# Designing a minibinder for a ribosomal L1 domain-containing protein

The target is a ribosomal L1 domain-containing protein from Aculeata.

Target sequence: MKRENSNSQVKTRKRKRMNSETETIESSKEFNLKDLSKKQILECISAIFHMTQEQLKETNNLLAEEARPIFIQVTSVRVPEMPRRQMRILLPYSIVAPNDEVALFVCDLEKGRRKDYEPTVEHYKNLLGKHGCTRVNEIIPINRVKTEFDQFELKKKLLSSYDHFLVDGRIAGHMCHLLGKIFSKRRKLPTSVRMESKDLKHEVDYALRKTSMQLHSHGDTHLMQVGNTCMKKKRVLKNVLAVCEELSKNYPGGWTNIRALRLKGTNSLALPFYMTLKNKNTVDPSTIAVQPKRPKAYCDVEGELSTFISNTTVTVKPEGTVILKKEQIKKNESSKKITKKKAEN

Starting binder sequence: GLSPREFFEILKSRFKRFAKKHPDLSDEAKELLERLEEIFKKYNNGNREEAVVELEMLAVSVIRLFMGSDGFFSFIYSYQRFLNEMRR

Co-folded model of the target and the binder:
Amino acid sequence: MKRENSNSQVKTRKRKRMNSETETIESSKEFNLKDLSKKQILECISAIFHMTQEQLKETNNLLAEEARPIFIQVTSVRVPEMPRRQMRILLPYSIVAPNDEVALFVCDLEKGRRKDYEPTVEHYKNLLGKHGCTRVNEIIPINRVKTEFDQFELKKKLLSSYDHFLVDGRIAGHMCHLLGKIFSKRRKLPTSVRMESKDLKHEVDYALRKTSMQLHSHGDTHLMQVGNTCMKKKRVLKNVLAVCEELSKNYPGGWTNIRALRLKGTNSLALPFYMTLKNKNTVDPSTIAVQPKRPKAYCDVEGELSTFISNTTVTVKPEGTVILKKEQIKKNESSKKITKKKAEN
Amino acid sequence: GLSPREFFEILKSRFKRFAKKHPDLSDEAKELLERLEEIFKKYNNGNREEAVVELEMLAVSVIRLFMGSDGFFSFIYSYQRFLNEMRR
């Protein structure tokens, strides 16, 4: 047993799994370079700009055009089996439009209850001003969230008041809890900022260049914003390519688990720029699930016993108990149905 | 409902009318229609999944051809219905 654990094959597998957790799958890189057409992507972008423009003409809007988001839609071969988490990607070009409103959640200056938020707000306004940062429109101390935005309807008003949210990294987890599911469902969960940085302007600008995808197991399709209709088309293209490279490294199962990549607007037909006919069997199930590792002494040992039929897994618990578990393959049909639904909008 | 062949013939008719209405784009329309015919042939020969992928990938070229024409959204609807029928 112990000599089998030391062979390079096991190390190679663990490195690939750890690299997917630590963000690299090398075979996915080679595949990515060969399968993307910049011409196809640019044509998709142009078509989305056109369809969006035609939809806006129906509104007969006399004011300046509102920026409309452009999304990348990722369709997997096998549905990821994981709890919800955010996958964040740094983009070459920000998706924040010039007129977008940015709110920053900050720590309170003093411990305990506070009755007046103005000293905290003034402190951080002065700090941002000292660093030359002008992108933040509103500063919201965490205690104000607890006291003025504690009800669902008030959180909904907060959500609608700003286009982008930033948060002091020291309170990011607490703030996510306070804001609730409505922020994650609308893709507006705050982005962390290192408020103690020497160059705070850079930190804020850097945070505003990030985009996110909420990974989930409710279907085979995930969305991430890659641009808007006020951006130059070539900048959207560079954002798309950067996202694709990051997906090859960090999407559950890596590039081999990606069936299709499409671009879409808010209410538009999704237009593919990458599609494949990969079989579910080509995706290693262990690469699409992220679970905490138990200490070695408490881990179940799963074996591939040649005397057992397919779809049966043998698990040996640390105390020596043997468990036989029958697996069913039920997700193949749902992948096709989900893809069909998404194509209809 | 309509069969895949019937949807294909409707779509083919729309391409031909477009080519007549827009002589400057007639060669492009004919080229895309030839691609569409090849895709439908693959579908009928049993290569259905490959044909569906190729049809979906062709959509952006078709959209770009019809941009700015009367009935643009009606055409997009017809193309989407054909794609959906082939996916069944």

All structures and binding effects described here are computed predictions, not measurements.

## E56D, M67L, F73S and R87V

The mutant carrying E56D, M67L, F73S and R87V is expected to be a far weaker binder than the starting design, which remains the parent. In the parent, E56 on helix 3 forms a salt bridge with target R262 and lies against target P272 and M275. Loop residue M67 meets target H50, while on helix 4, F73 meets target E54 and R87 sits near the like charge of target R262.

Aspartate keeps the charge of E56 but shortens its reach, and serine removes the ring at 73. These changes may outweigh any relief from losing the charge at 87, but the mutant has no reliable pose to test that idea.

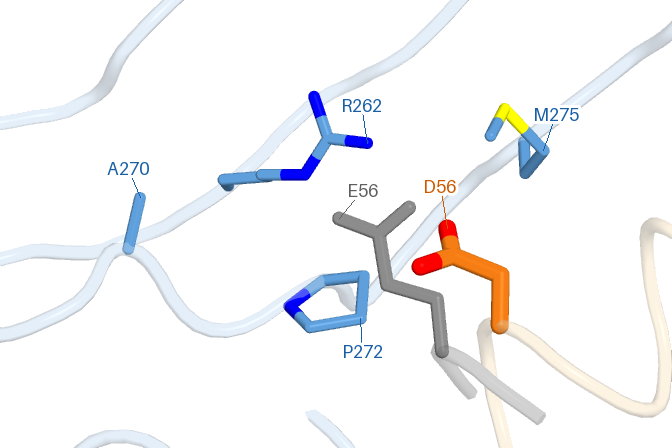
E56D beside target R262, P272 and M275, with the old side chain gray, the new one orange and target residues blue. Each close-up shows one of several predicted models, with close polar atoms joined by dashes; some don't hold up in repeat predictions, and the text doesn't count them.

## M57Y, S61L, F72N and Q80M

Combining M57Y, S61L, F72N and Q80M brings a large predicted loss, and the parent is kept. Binder M57 nestles among target Q40, P272, F273 and M275, with a backbone hydrogen bond to Q40. Binder S61 grazes target E43, F72 rests on target H50 and M51, and Q80 touches target L269.

A rigid tyrosine may fit poorly where flexible methionine sits, and asparagine offers much less nonpolar surface than phenylalanine. The mutant cannot be placed on the target with confidence, so the cause remains open.

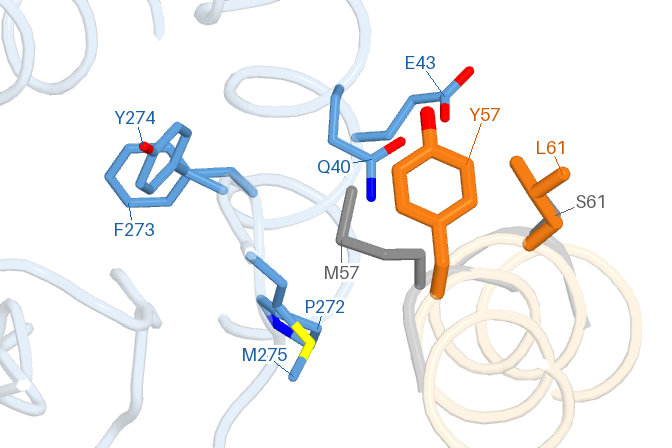
M57Y and S61L, overlaid on the parent's pose, near target Q40, E43, P272, F273 and M275.

## A59F

A59F is predicted to boost binding, and this mutant becomes the parent. The alanine on helix 3 makes no lasting contact with the target, whereas phenylalanine reaches target L269 and L271. Leucines are good partners for an aromatic ring, so the gain probably comes from burying nonpolar surface that the methyl group cannot cover.

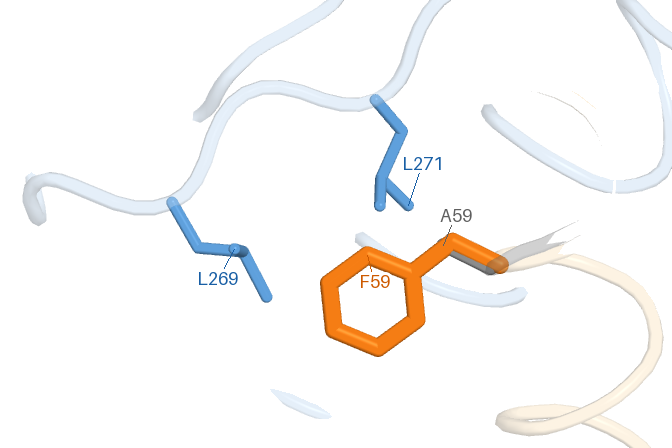
A59F with target L269 and L271.

## F15L, E49R, V60P and R64V

With F15L, E49R, V60P and R64V together, predicted affinity is higher, and all four pass into the new parent. Binder position 15, on helix 1, stays clear of the target. On helix 3, position 49 trades a faint contact with target L277 for a place near target R259, an unpromising pairing of positive charges. Proline at 60 keeps valine's contact with target C44 and exchanges E43 for P272. Valine at 64 gives up the parent's salt bridge to target E43 but still leans on that residue.

The binder also shifts. Its S61 now hydrogen bonds to target E43, I63 gains target A47, and Y79 takes up target L269 as F59 leaves it. Binder R87 moves away from target R262. Proline often bends a helix and may encourage this new fit, although no replacement can be credited individually.

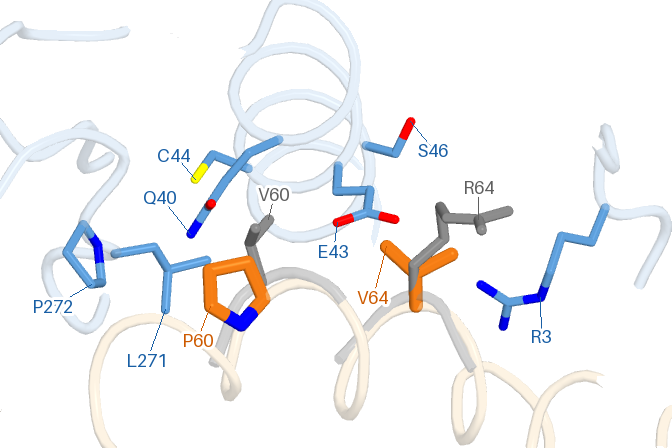
V60P and R64V near target E43, C44 and P272, with the old binder superposed on the new pose.

## F59K, P60N, I63L and F72K

The mutant with F59K, P60N, I63L and F72K is far inferior by the score and is discarded. In the parent, F59 covers target L271, P60 meets target C44 and P272, I63 touches target A47 and L271, and F72 lies on target H50 and M51. Three of these nonpolar side chains become charged or polar, and burying such groups without partners is costly. That is a plausible explanation, though no dependable pose is available to support it.

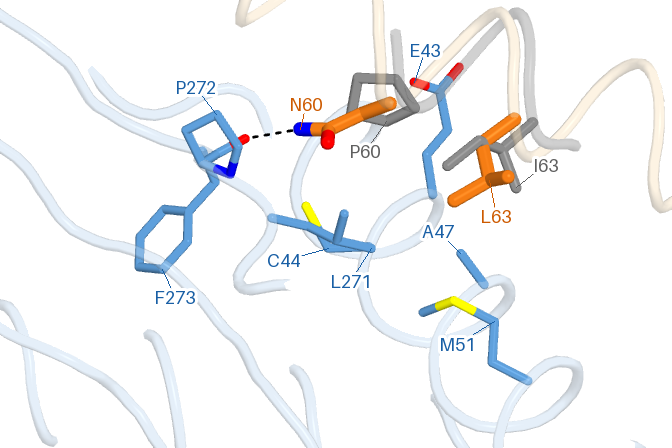
P60N and I63L among target C44, A47, L271 and P272.

## L65V

L65V is predicted to diminish binding sharply, so the parent keeps leucine. L65, on helix 3, only brushes target R3. Valine loses that contact, and the binder shifts so that its P60 touches target E43. These small changes do not explain so large a loss. Valine is shorter and less favorable in a helix, so it may disturb the binder's own structure.

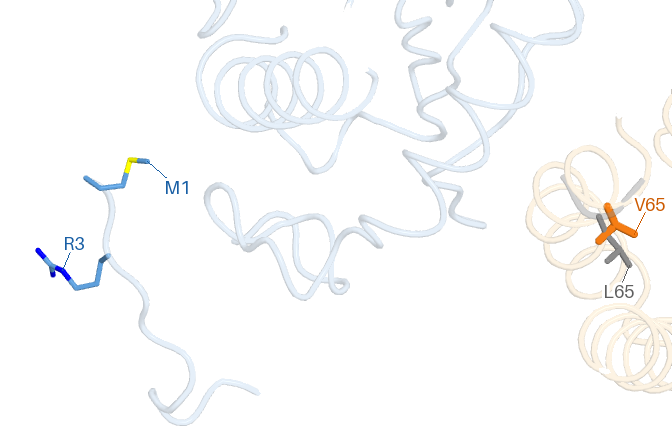
L65V near target M1 and R3.

## L25V

L25V leaves predicted affinity about the same and is not adopted. This binder loop position also loses a marginal contact with target R3. In the shifted pose, binder M67 gains target S46, the G68 backbone hydrogen bonds to target H50, and F73 reaches target M51. Meanwhile binder I63 leaves target A47 and L271, so the gains and losses may cancel.

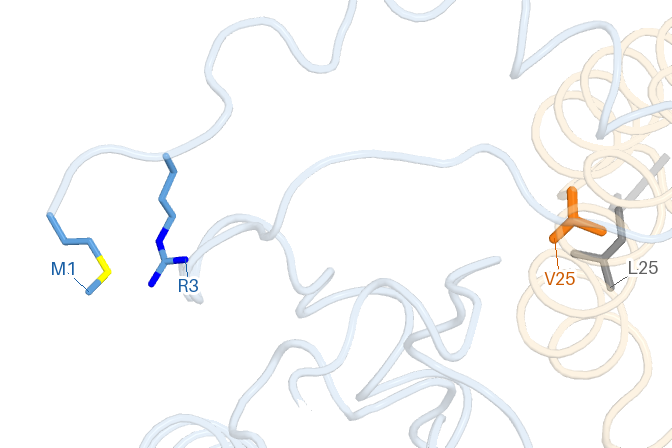
L25V near target M1 and R3.

## F73Q

F73Q gives no clear predicted gain or loss, and the parent stands. The binder's phenylalanine rests against target E54, while glutamine only skims target E54 and E58. Elsewhere, binder P60 gains target E43, and R87 again approaches target R262. A ring beside acidic residues probably contributes little, which would explain why a neutral polar group serves as well.

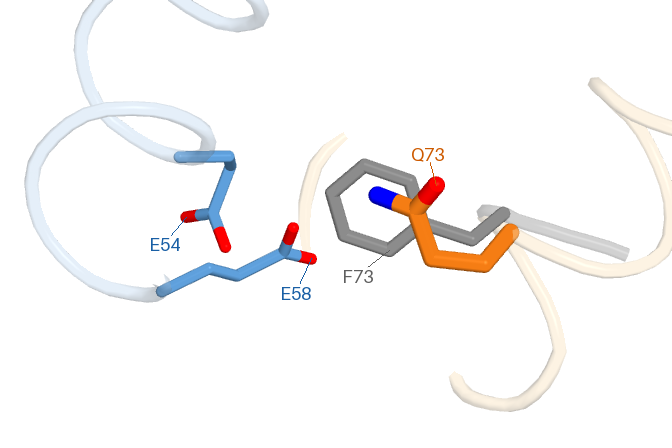
F73Q beside target E54 and E58.

## R49K

The R49K mutant is level with the parent by the score and is set aside. The binder's arginine lies near target R259, whereas lysine, in a shifted pose, settles against target L277. Neither easing the apparent repulsion nor adding this contact seems to matter much.

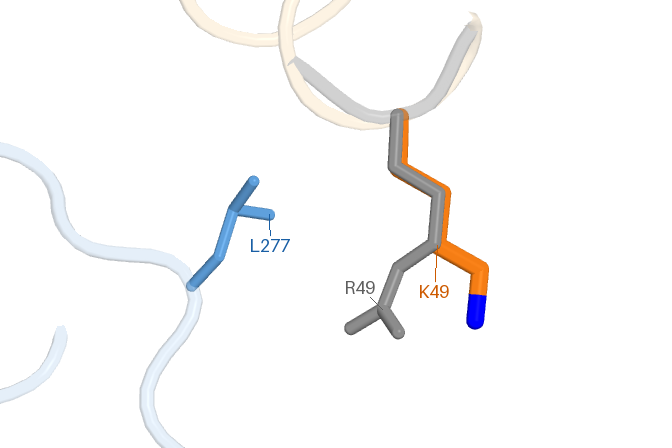
R49K beside target L277, with the old binder superposed on the new pose.

## E31D

Predicted binding is essentially unchanged by E31D, so glutamate stays. Neither side chain at this helix 2 position makes a persistent contact with the target. Shortening it while keeping its charge apparently leaves the interface undisturbed.

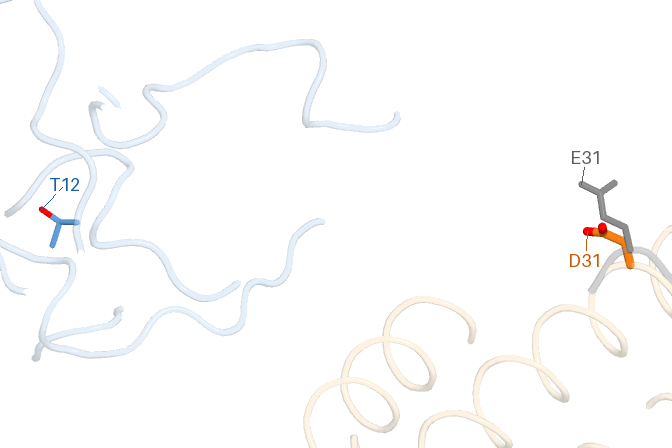
E31D with target T12.

## E28A, R35T, E56M and F59Y

Predicted affinity is much lower with E28A, R35T, E56M and F59Y, and the parent is retained. On helix 2, position 28 loses a slight contact with target N5, while position 35 has no regular target partner before or after. Methionine at 56 keeps target M275 but loses P272 and the salt bridge to R262. Tyrosine at 59 meets target L269 instead of L271.

As the binder moves, its P60 exchanges target P272 for E43, F72 leaves target M51, and Y79 leaves target L269. The missing salt bridge and looser nonpolar packing are both likely contributors, but their effects cannot be separated.

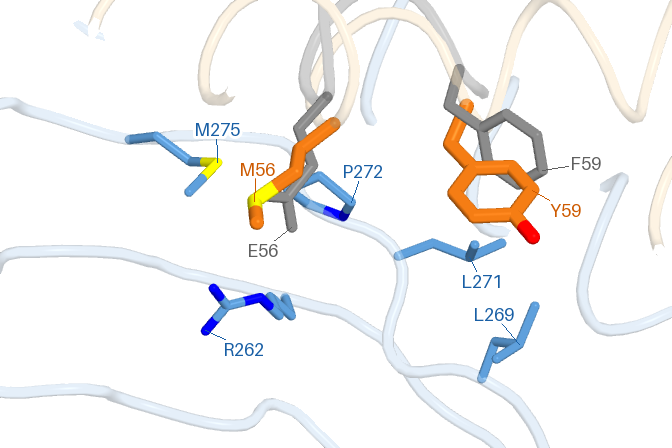
E56M and F59Y with target R262, L269, L271, P272 and M275.

## E56L, V64I, F73D and Q80E

The mutant bearing E56L, V64I, F73D and Q80E is expected to be a weaker binder, and it is dropped. Leucine at 56 holds only target M275, again forfeiting R262 and P272. Aspartate at 73 replaces the contact with target E54 by a negative charge near target E58. Isoleucine at 64 adds target S46 and A47 to E43, glutamate at 80 still touches target L269, and binder I76 joins it there. The extra packing may be too little to offset the poorer charge pairing.

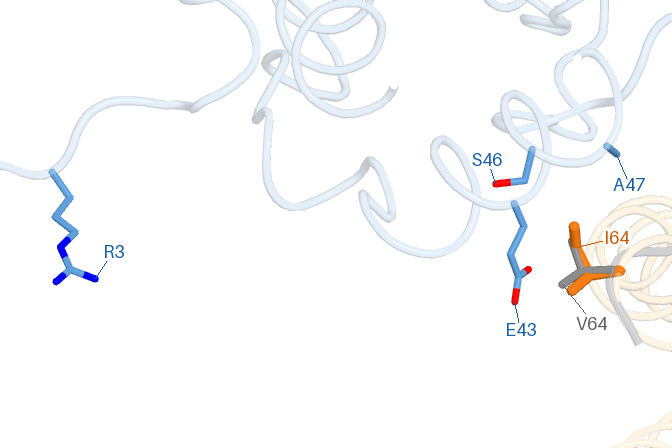
V64I near target E43, S46 and A47.

## R49S

R49S is neutral for predicted binding and is not carried forward. Serine removes the positive charge near target R259 and touches target L277. The pose shifts, with binder I76 gaining target L269 and F59 losing target L271. Since arginine, lysine and serine fare alike, position 49 appears to depend little on length or positive charge.

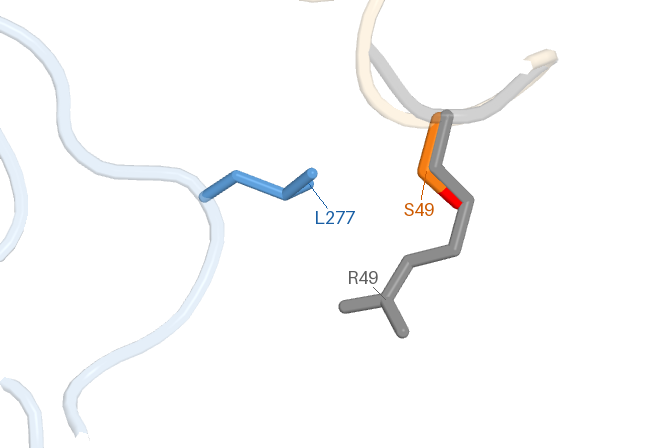
R49S beside target L277, with the old binder superposed on the new pose.

## F73Y

With F73Y, predicted affinity is comparable to that of the parent, which is kept. The binder shifts, but tyrosine lies against target E54 just as phenylalanine does. The added hydroxyl brings no evident benefit, consistent with the tolerance seen for glutamine.

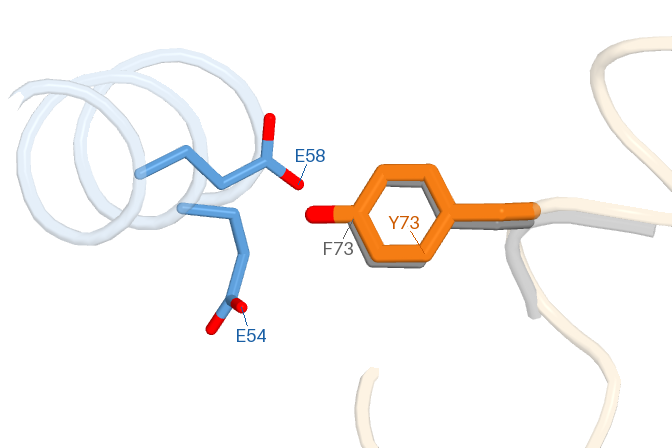
F73Y beside target E54 and E58.

## The resulting design

The best design carries F15L, E49R, A59F, V60P and R64V. It is far superior to the starting binder by the score, and its interface is predicted with confidence.

Final binder sequence: GLSPREFFEILKSRLKRFAKKHPDLSDEAKELLERLEEIFKKYNNGNRREAVVELEMLFPSVIVLFMGSDGFFSFIYSYQRFLNEMRR

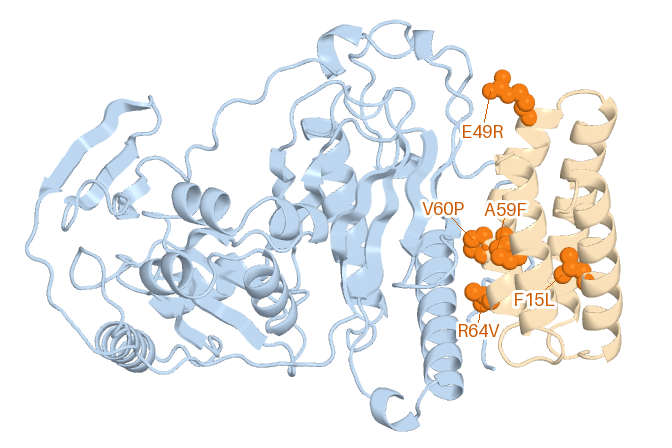
The final complex, with the target pale blue, the binder pale orange and side chains that differ from the start as orange spheres.

## What the target wants from a binder

The predictions favor a largely nonpolar face on binder helix 3. V53 and M57 cover the target strand around M275, compact P60 fits against target C44 and P272, and F59 and I63 meet target L271. A large hydrophobic side chain at 59 has the most direct support, since A59F gives a predicted gain on its own. Beyond this helix, binder M67 and F72 cover the region of target H50 and M51, while Y79 and Q80 meet target L269.

The favored polar contacts are binder E56 with target R262 and binder S61 with target E43, beside a small nonpolar V64. Every mutant that replaces E56 is predicted to bind more weakly, although each carries other changes too. Position 49 accepts arginine, lysine or serine, and position 73 accepts phenylalanine, tyrosine or glutamine.

The predictions argue against shortening binder L65 to valine, despite its slight contact with the target. Less certainly, because the replacements come in groups, they disfavor polar or charged residues at binder positions 59, 60 and 72, and an acidic residue at 73, next to target E54 and E58.